User: Which surface of the bacterial small ribosomal subunit protein bS20 does this 80-residue minibinder cover?

Target: MPIIKSALKKQRVDKRRTSQNLLARGRLKTAVKEARANPGSESLKSLYSAMDRAVKHHLVNKGHAARLKSRVSKISKK

Starting binder: SPEKELKSLIKANQRVADIFGISFLETGSDEAFEKMIELKHYIDIFQDALSKLSKKGDEEGLKIYVEQAKIVLEYFKKNQ

Reply: It covers a mostly helical surface where the target's basic R25, K29, K33, R36, R67 and R71 mix with nonpolar L28, V32, L59, V60 and L68. The binder's first two helices make most of the contacts, while its third reaches the target's N-terminal loop. All structures and binding effects here are computed rather than measured, and may be mistaken.

User: What does the binder swap I22L do in the first trial?

Reply: It ranks lower. In binder helix 1, I22 rests against target R71, but with leucine the model cannot place the binder reliably. Both side chains are nonpolar, so the different branching may matter. The starting sequence remains the working design.

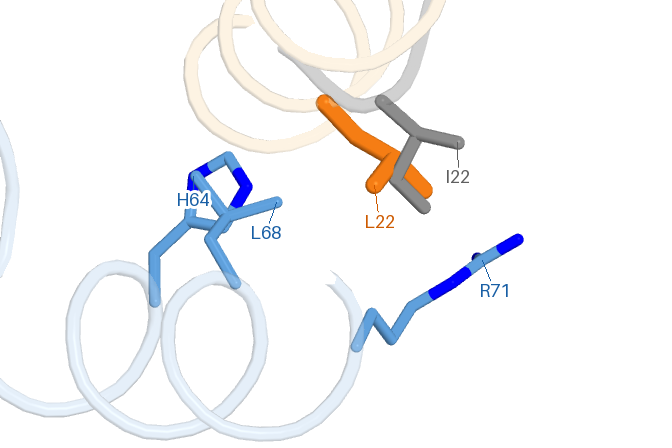
I22L near target H64, L68 and R71, with the old side chain gray, the new one orange and target residues blue. These views use one predicted model apiece and draw its polar contacts as dashes; the text counts only contacts that most of the models share.

User: What about I22Q?

Reply: Computed binding stays about level. Glutamine lies against target K74 instead of R71, and the binder shifts. Among other changes, binder D18 gains a salt bridge to target R71 and loses its hydrogen bond to H64. Gains and losses may cancel, and the swap is not kept.

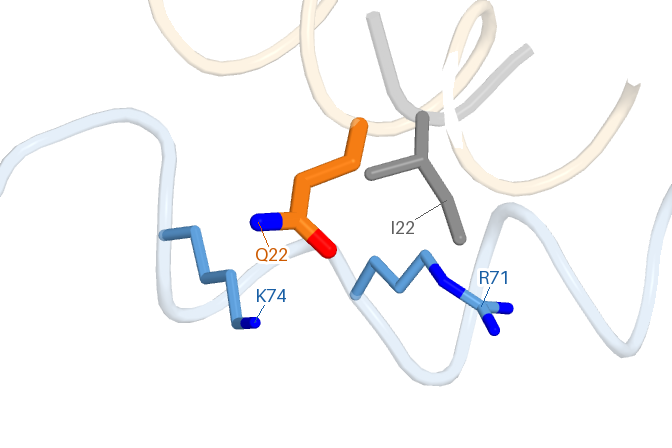
I22Q with target R71 and K74.

User: How does K4E/M36F fare?

Reply: The pair is predicted to be harmful. Binder position 4 has no lasting target contact either way, and F36 in helix 2 meets target V60 and H64 as methionine does. Binder D30 and I37 gain contacts, while F24 loses target L28. Neither swap can be blamed separately.

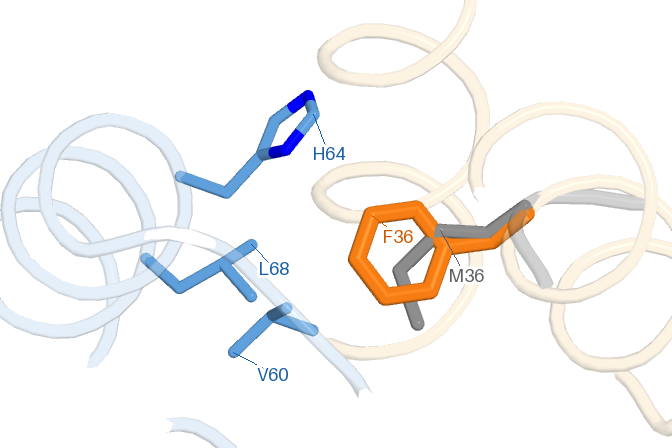
M36F with target V60, H64 and L68.

User: And T27N/Y42F?

Reply: Computed binding goes down. Binder T27 has a backbone hydrogen bond to target R36, which N27 only grazes. In helix 2, F42 keeps tyrosine's contact with target I4 and adds A7 and L8, and binder H41 reaches target Q11. The lost bond might outweigh these additions, but the swaps are not separated.

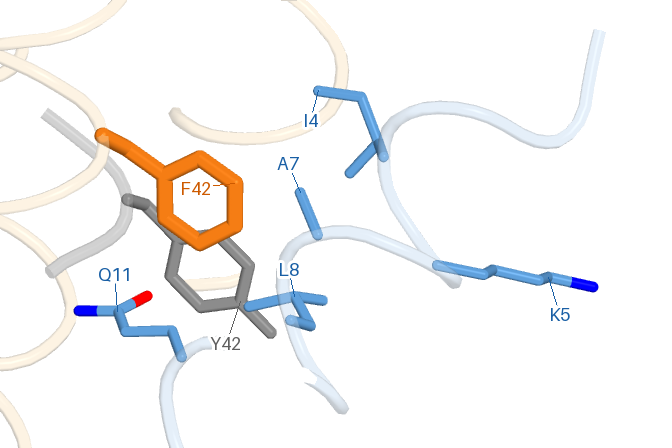
Y42F with target I4, A7, L8 and Q11.

User: What happens with I22D?

Reply: It ranks higher and becomes the working design. Aspartate still lies against target R71 and adds a salt bridge to it, although binder L25 loses target M51. Since neither leucine nor uncharged glutamine improves the ranking here, the likely benefit is a negative charge beside the arginine.

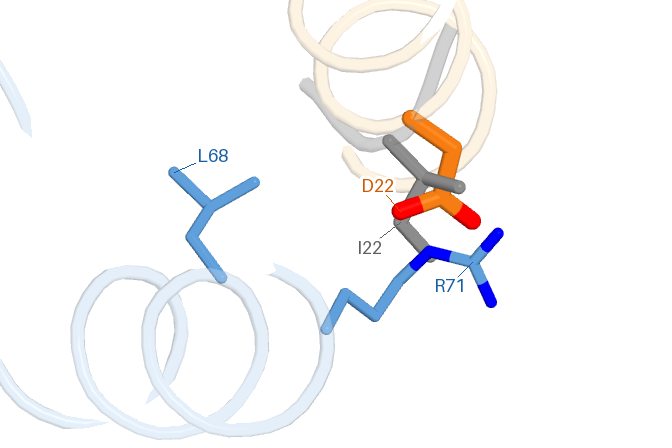
I22D with target L68 and R71.

User: What does G28Y/E34Y do on that background?

Reply: It makes the design far less likely to bind, by the model. Before the swaps, binder loop residue G28 skims target R36, and E34 in helix 2 forms salt bridges with target R25 and K29. Afterwards no dependable pose emerges. Losing the acid, crowding the loop or removing glycine's flexibility could each contribute.

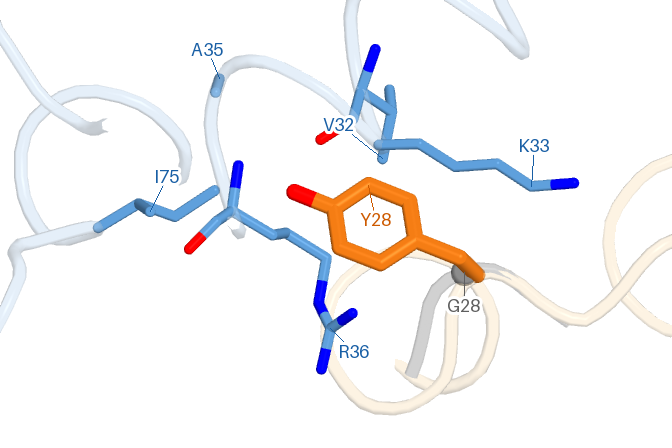
G28Y laid onto the earlier design's pose, near target V32, K33, R36 and I75.

User: How about E26Y?

Reply: It is expected to hurt. This helix 1 position keeps its backbone hydrogen bond to target R36, and the ring reaches target I75, but binder D30 loses contact with target K29. On so basic a surface, the acid may be worth more than the added packing.

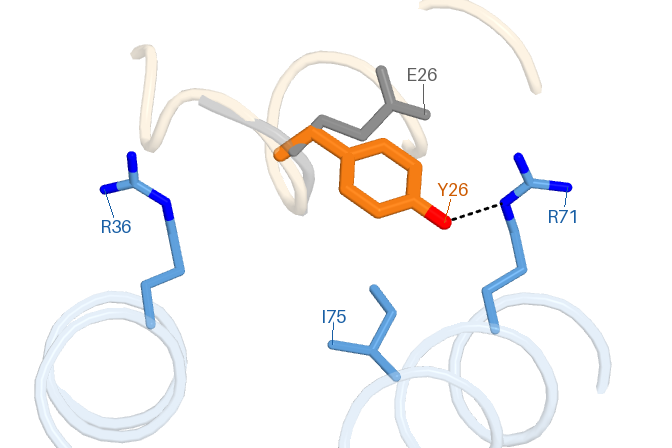
E26Y with target R36, R71 and I75.

User: And D30A?

Reply: Computed binding goes down sharply. D30 in binder helix 2 sits against target K29, whereas alanine makes no persistent contact. Removing a negative charge close to the target's lysines plausibly explains the drop.

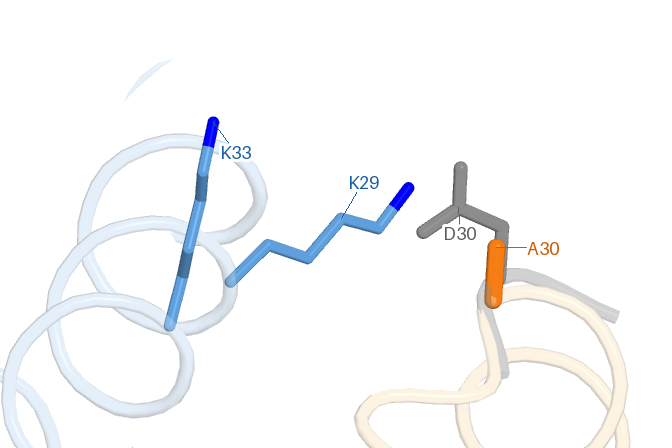
D30A with target K29 and K33.

User: What does the T27F trial show?

Reply: The variant ranks lower. In the working design, T27 at the end of helix 1 only brushes target R36, and phenylalanine does the same. The contacts do not explain this result.

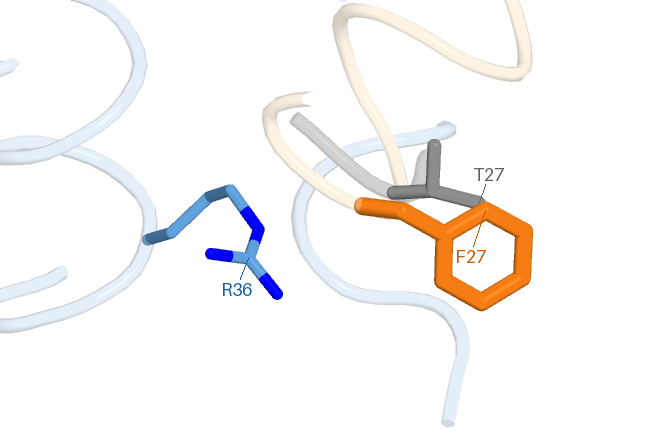
T27F with target R36.

User: What about F33Y?

Reply: It is predicted to be very harmful. F33 in binder helix 2 nestles against target R25, L28 and K29, and with tyrosine the binder's placement becomes uncertain. Arginine and lysine have nonpolar stems that suit a plain ring, so the added hydroxyl may be hard to accommodate.

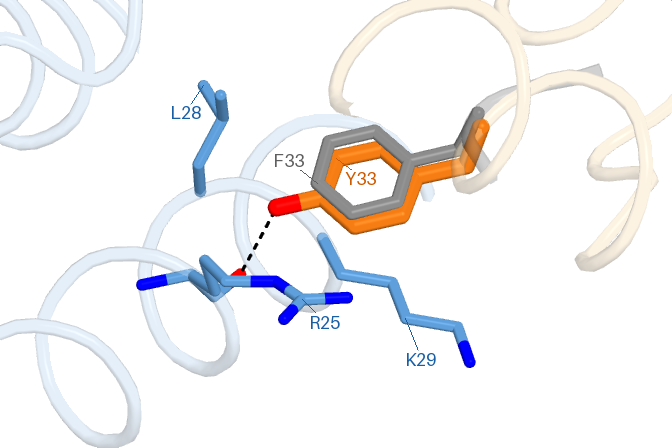
F33Y with target R25, L28 and K29.

User: How does L25R do?

Reply: It ranks far lower. L25 in binder helix 1 leans on target L68 and R71, and the arginine variant has no trustworthy pose. It probably spoils nonpolar packing while bringing a positive charge up against the target's own.

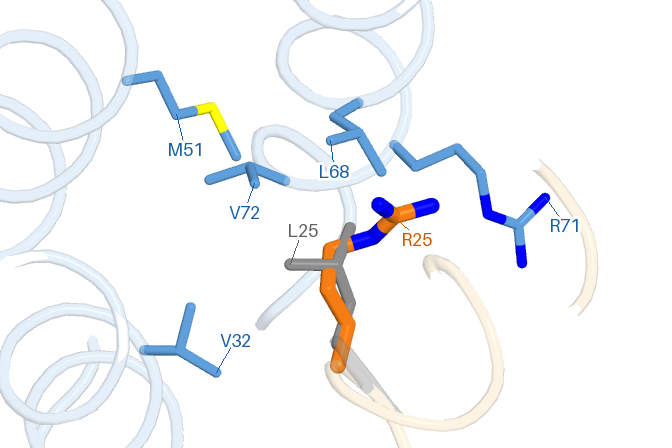
L25R laid onto the earlier design's pose, among target V32, M51, L68, R71 and V72.

User: And Q14A?

Reply: It is expected to hurt badly. Q14 in binder helix 1 makes only glancing contact with target R67 in this working design, yet with alanine the model cannot settle on a complex. That slight contact does not account for so large a loss.

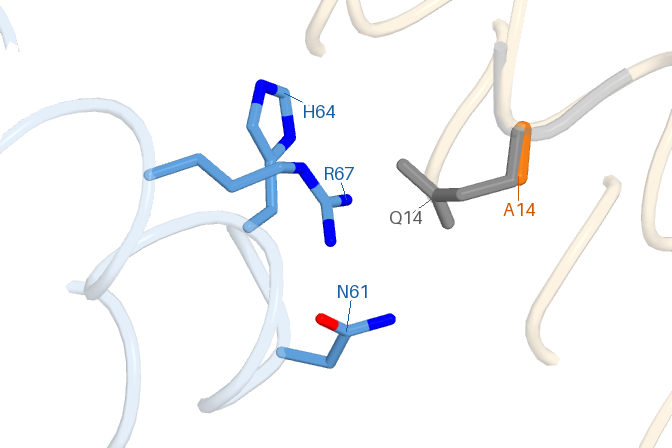
Q14A with target N61, H64 and R67.

User: What comes of F24H/Q68L?

Reply: Computed binding goes far down. Binder F24 in helix 1 covers target L28, K29 and V32, while Q68 in helix 3 just grazes target I3. The variant cannot be placed with confidence. A polar histidine on that largely nonpolar patch is a plausible cause, but this trial does not isolate it.

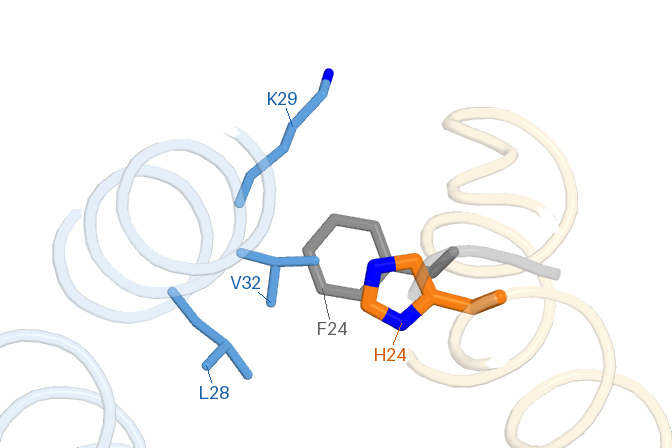
F24H with target L28, K29 and V32.

User: What about Q14K?

Reply: The design is much less likely to bind, by the model. Glutamine's light touch on target R67 gives way to an uncertain pose. Charge repulsion could contribute, but neutral alanine also fares badly, suggesting that glutamine itself supplies something.

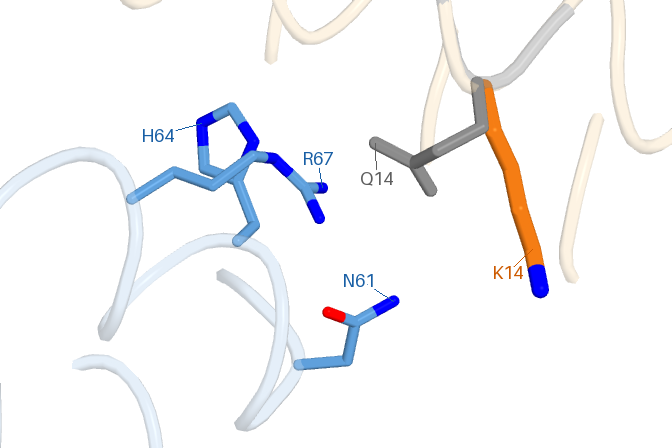
Q14K with target N61, H64 and R67.

User: How does F24L fare?

Reply: It is predicted to be helpful, and joins I22D in the working design. Leucine keeps target V32 but gives up L28 and K29. Elsewhere, binder Y65 gains target I3, and binder D30 comes away from target K29. A smaller nonpolar side chain may let the helices seat better, though the contacts alone do not establish why.

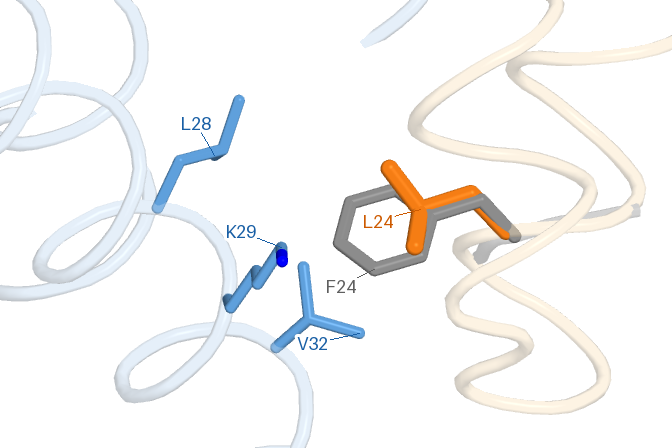
F24L with target L28, K29 and V32.

User: And Q14H from there?

Reply: It ranks much lower. In the new working design, Q14 hydrogen-bonds to target N61 and H64, while histidine leaves no reliable arrangement. With alanine and lysine also unfavorable, the reach and hydrogen bonding of glutamine's amide seem hard to replace.

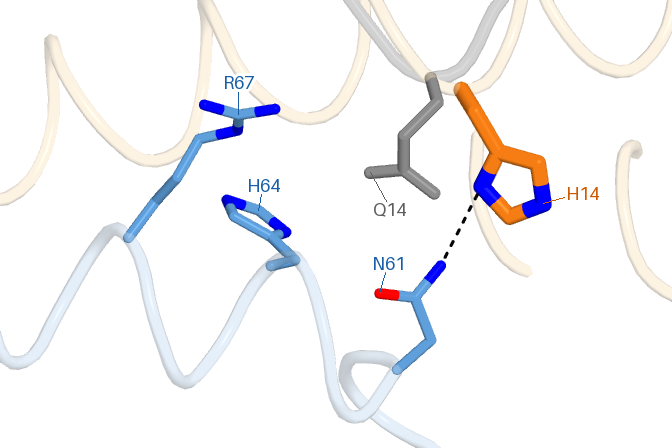
Q14H with target N61, H64 and R67.

User: What does K40N/D44S do?

Reply: Computed binding goes up, and both helix 2 swaps enter the working design. Binder K40 lies along target L59, V60 and N61 and hydrogen-bonds to the backbone of H58. N40 keeps target V60 and hydrogen-bonds to H64 and N61, the latter through both backbone and side chain. Binder position 44 only skims target N61 either way.

Meanwhile, binder L25 gains a backbone hydrogen bond to target R36, and binder Q14 loses its bonds to target N61 and H64. A short neutral amide may fit this target loop better than lysine, but neither swap can take the credit alone.

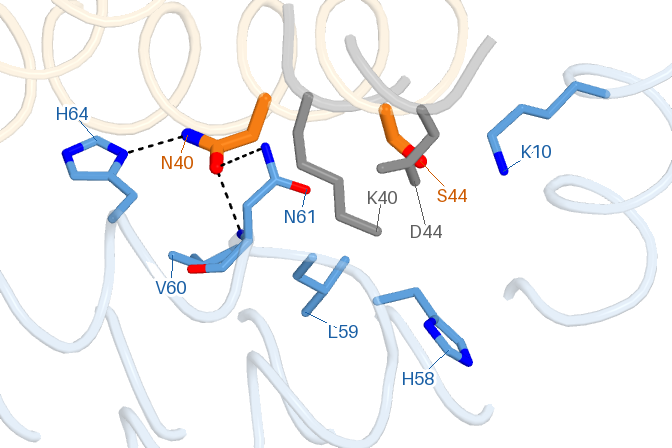
K40N/D44S with target H58, L59, V60, N61 and H64.

User: How about E38I/Q68D?

Reply: The pair is predicted to be harmless but no improvement, so it is not kept. In binder helix 2, I38 reaches target M1, where glutamate has no steady partner. D68 keeps target I4, trades I3 for K5, and hydrogen-bonds to K5 and S6. Binder Y75 also bonds to target M1's backbone, while binder I45 loses target A7. Extra contacts with a possibly flexible terminus may be worth little.

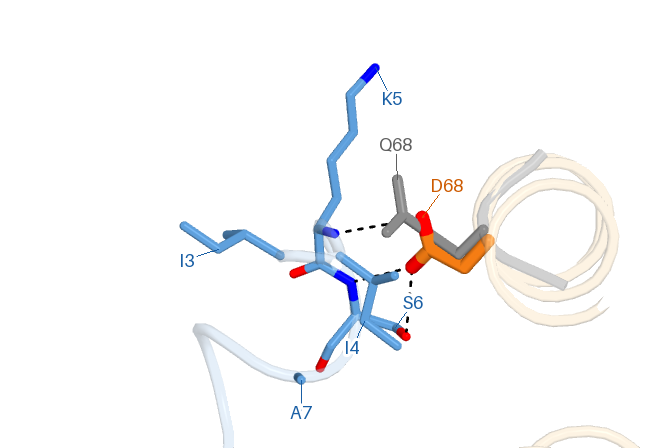
Q68D with target I3, I4, K5 and S6.

User: What does F33Y do in this working design?

Reply: It again ranks far lower. This time the ring holds its place against target R25, L28 and K29 and adds a hydrogen bond to the backbone of R25. Binder L25 gains target I75, but binder E26 loses its salt bridge to target R71. Both trials suggest that accommodating the hydroxyl has a cost, though these contacts do not fully explain its size.

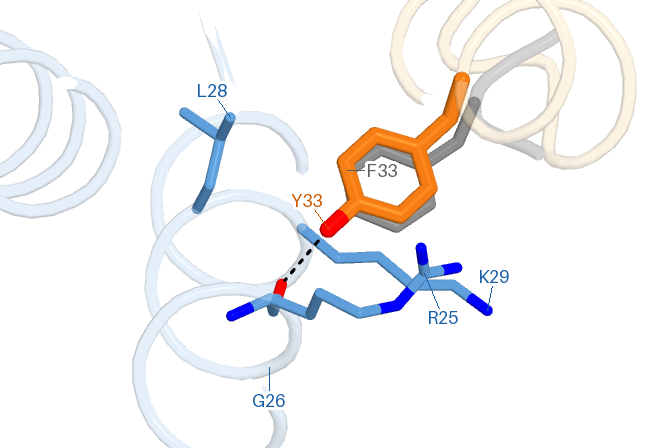
F33Y with target R25, G26, L28 and K29.

User: Which design is best overall?

Reply: The one carrying I22D/F24L/K40N/D44S, which ranks far higher than the start and has a confidently predicted interface.

Final binder: SPEKELKSLIKANQRVADIFGDSLLETGSDEAFEKMIELNHYISIFQDALSKLSKKGDEEGLKIYVEQAKIVLEYFKKNQ

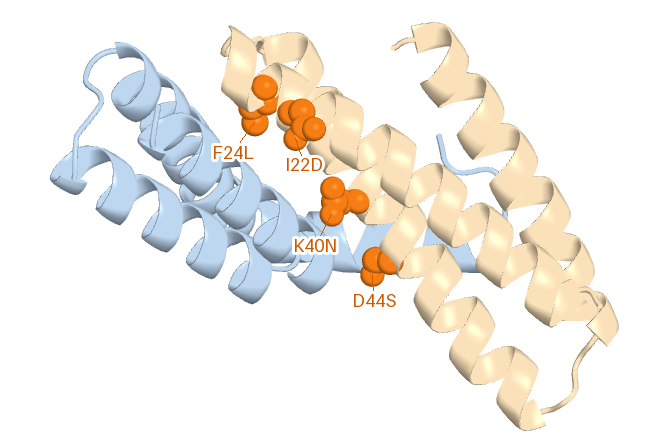
The whole final complex, with the target pale blue, the binder pale orange and side chains that differ from the start as orange spheres.

User: So what does this target want from a binder?

Reply: The predictions favor acids facing its basic side chains: binder D18 with target R67, D22 and E26 with target R71, D30 with target K33, and E34 with target R25. Between them, they favor nonpolar side chains of particular sizes: binder L24 on target V32, L25 on target L68, R71 and V72, and F33 on target R25, L28 and K29.

Around target L59 to H64, the favored design has nonpolar M36 and I37 and the hydrogen-bonding amide N40, introduced together with S44. It also retains Q14, although that residue's hydrogen bonds are gone in the final pose. The binder backbone at positions 25 to 27 holds target R36.

The predictions argue against removing the interface acids, putting arginine at binder position 25, adding a hydroxyl to F33, placing aromatic rings at 26 or 27, or replacing Q14. They favor matching charge and shape over simply adding contacts, especially along the target's N-terminus.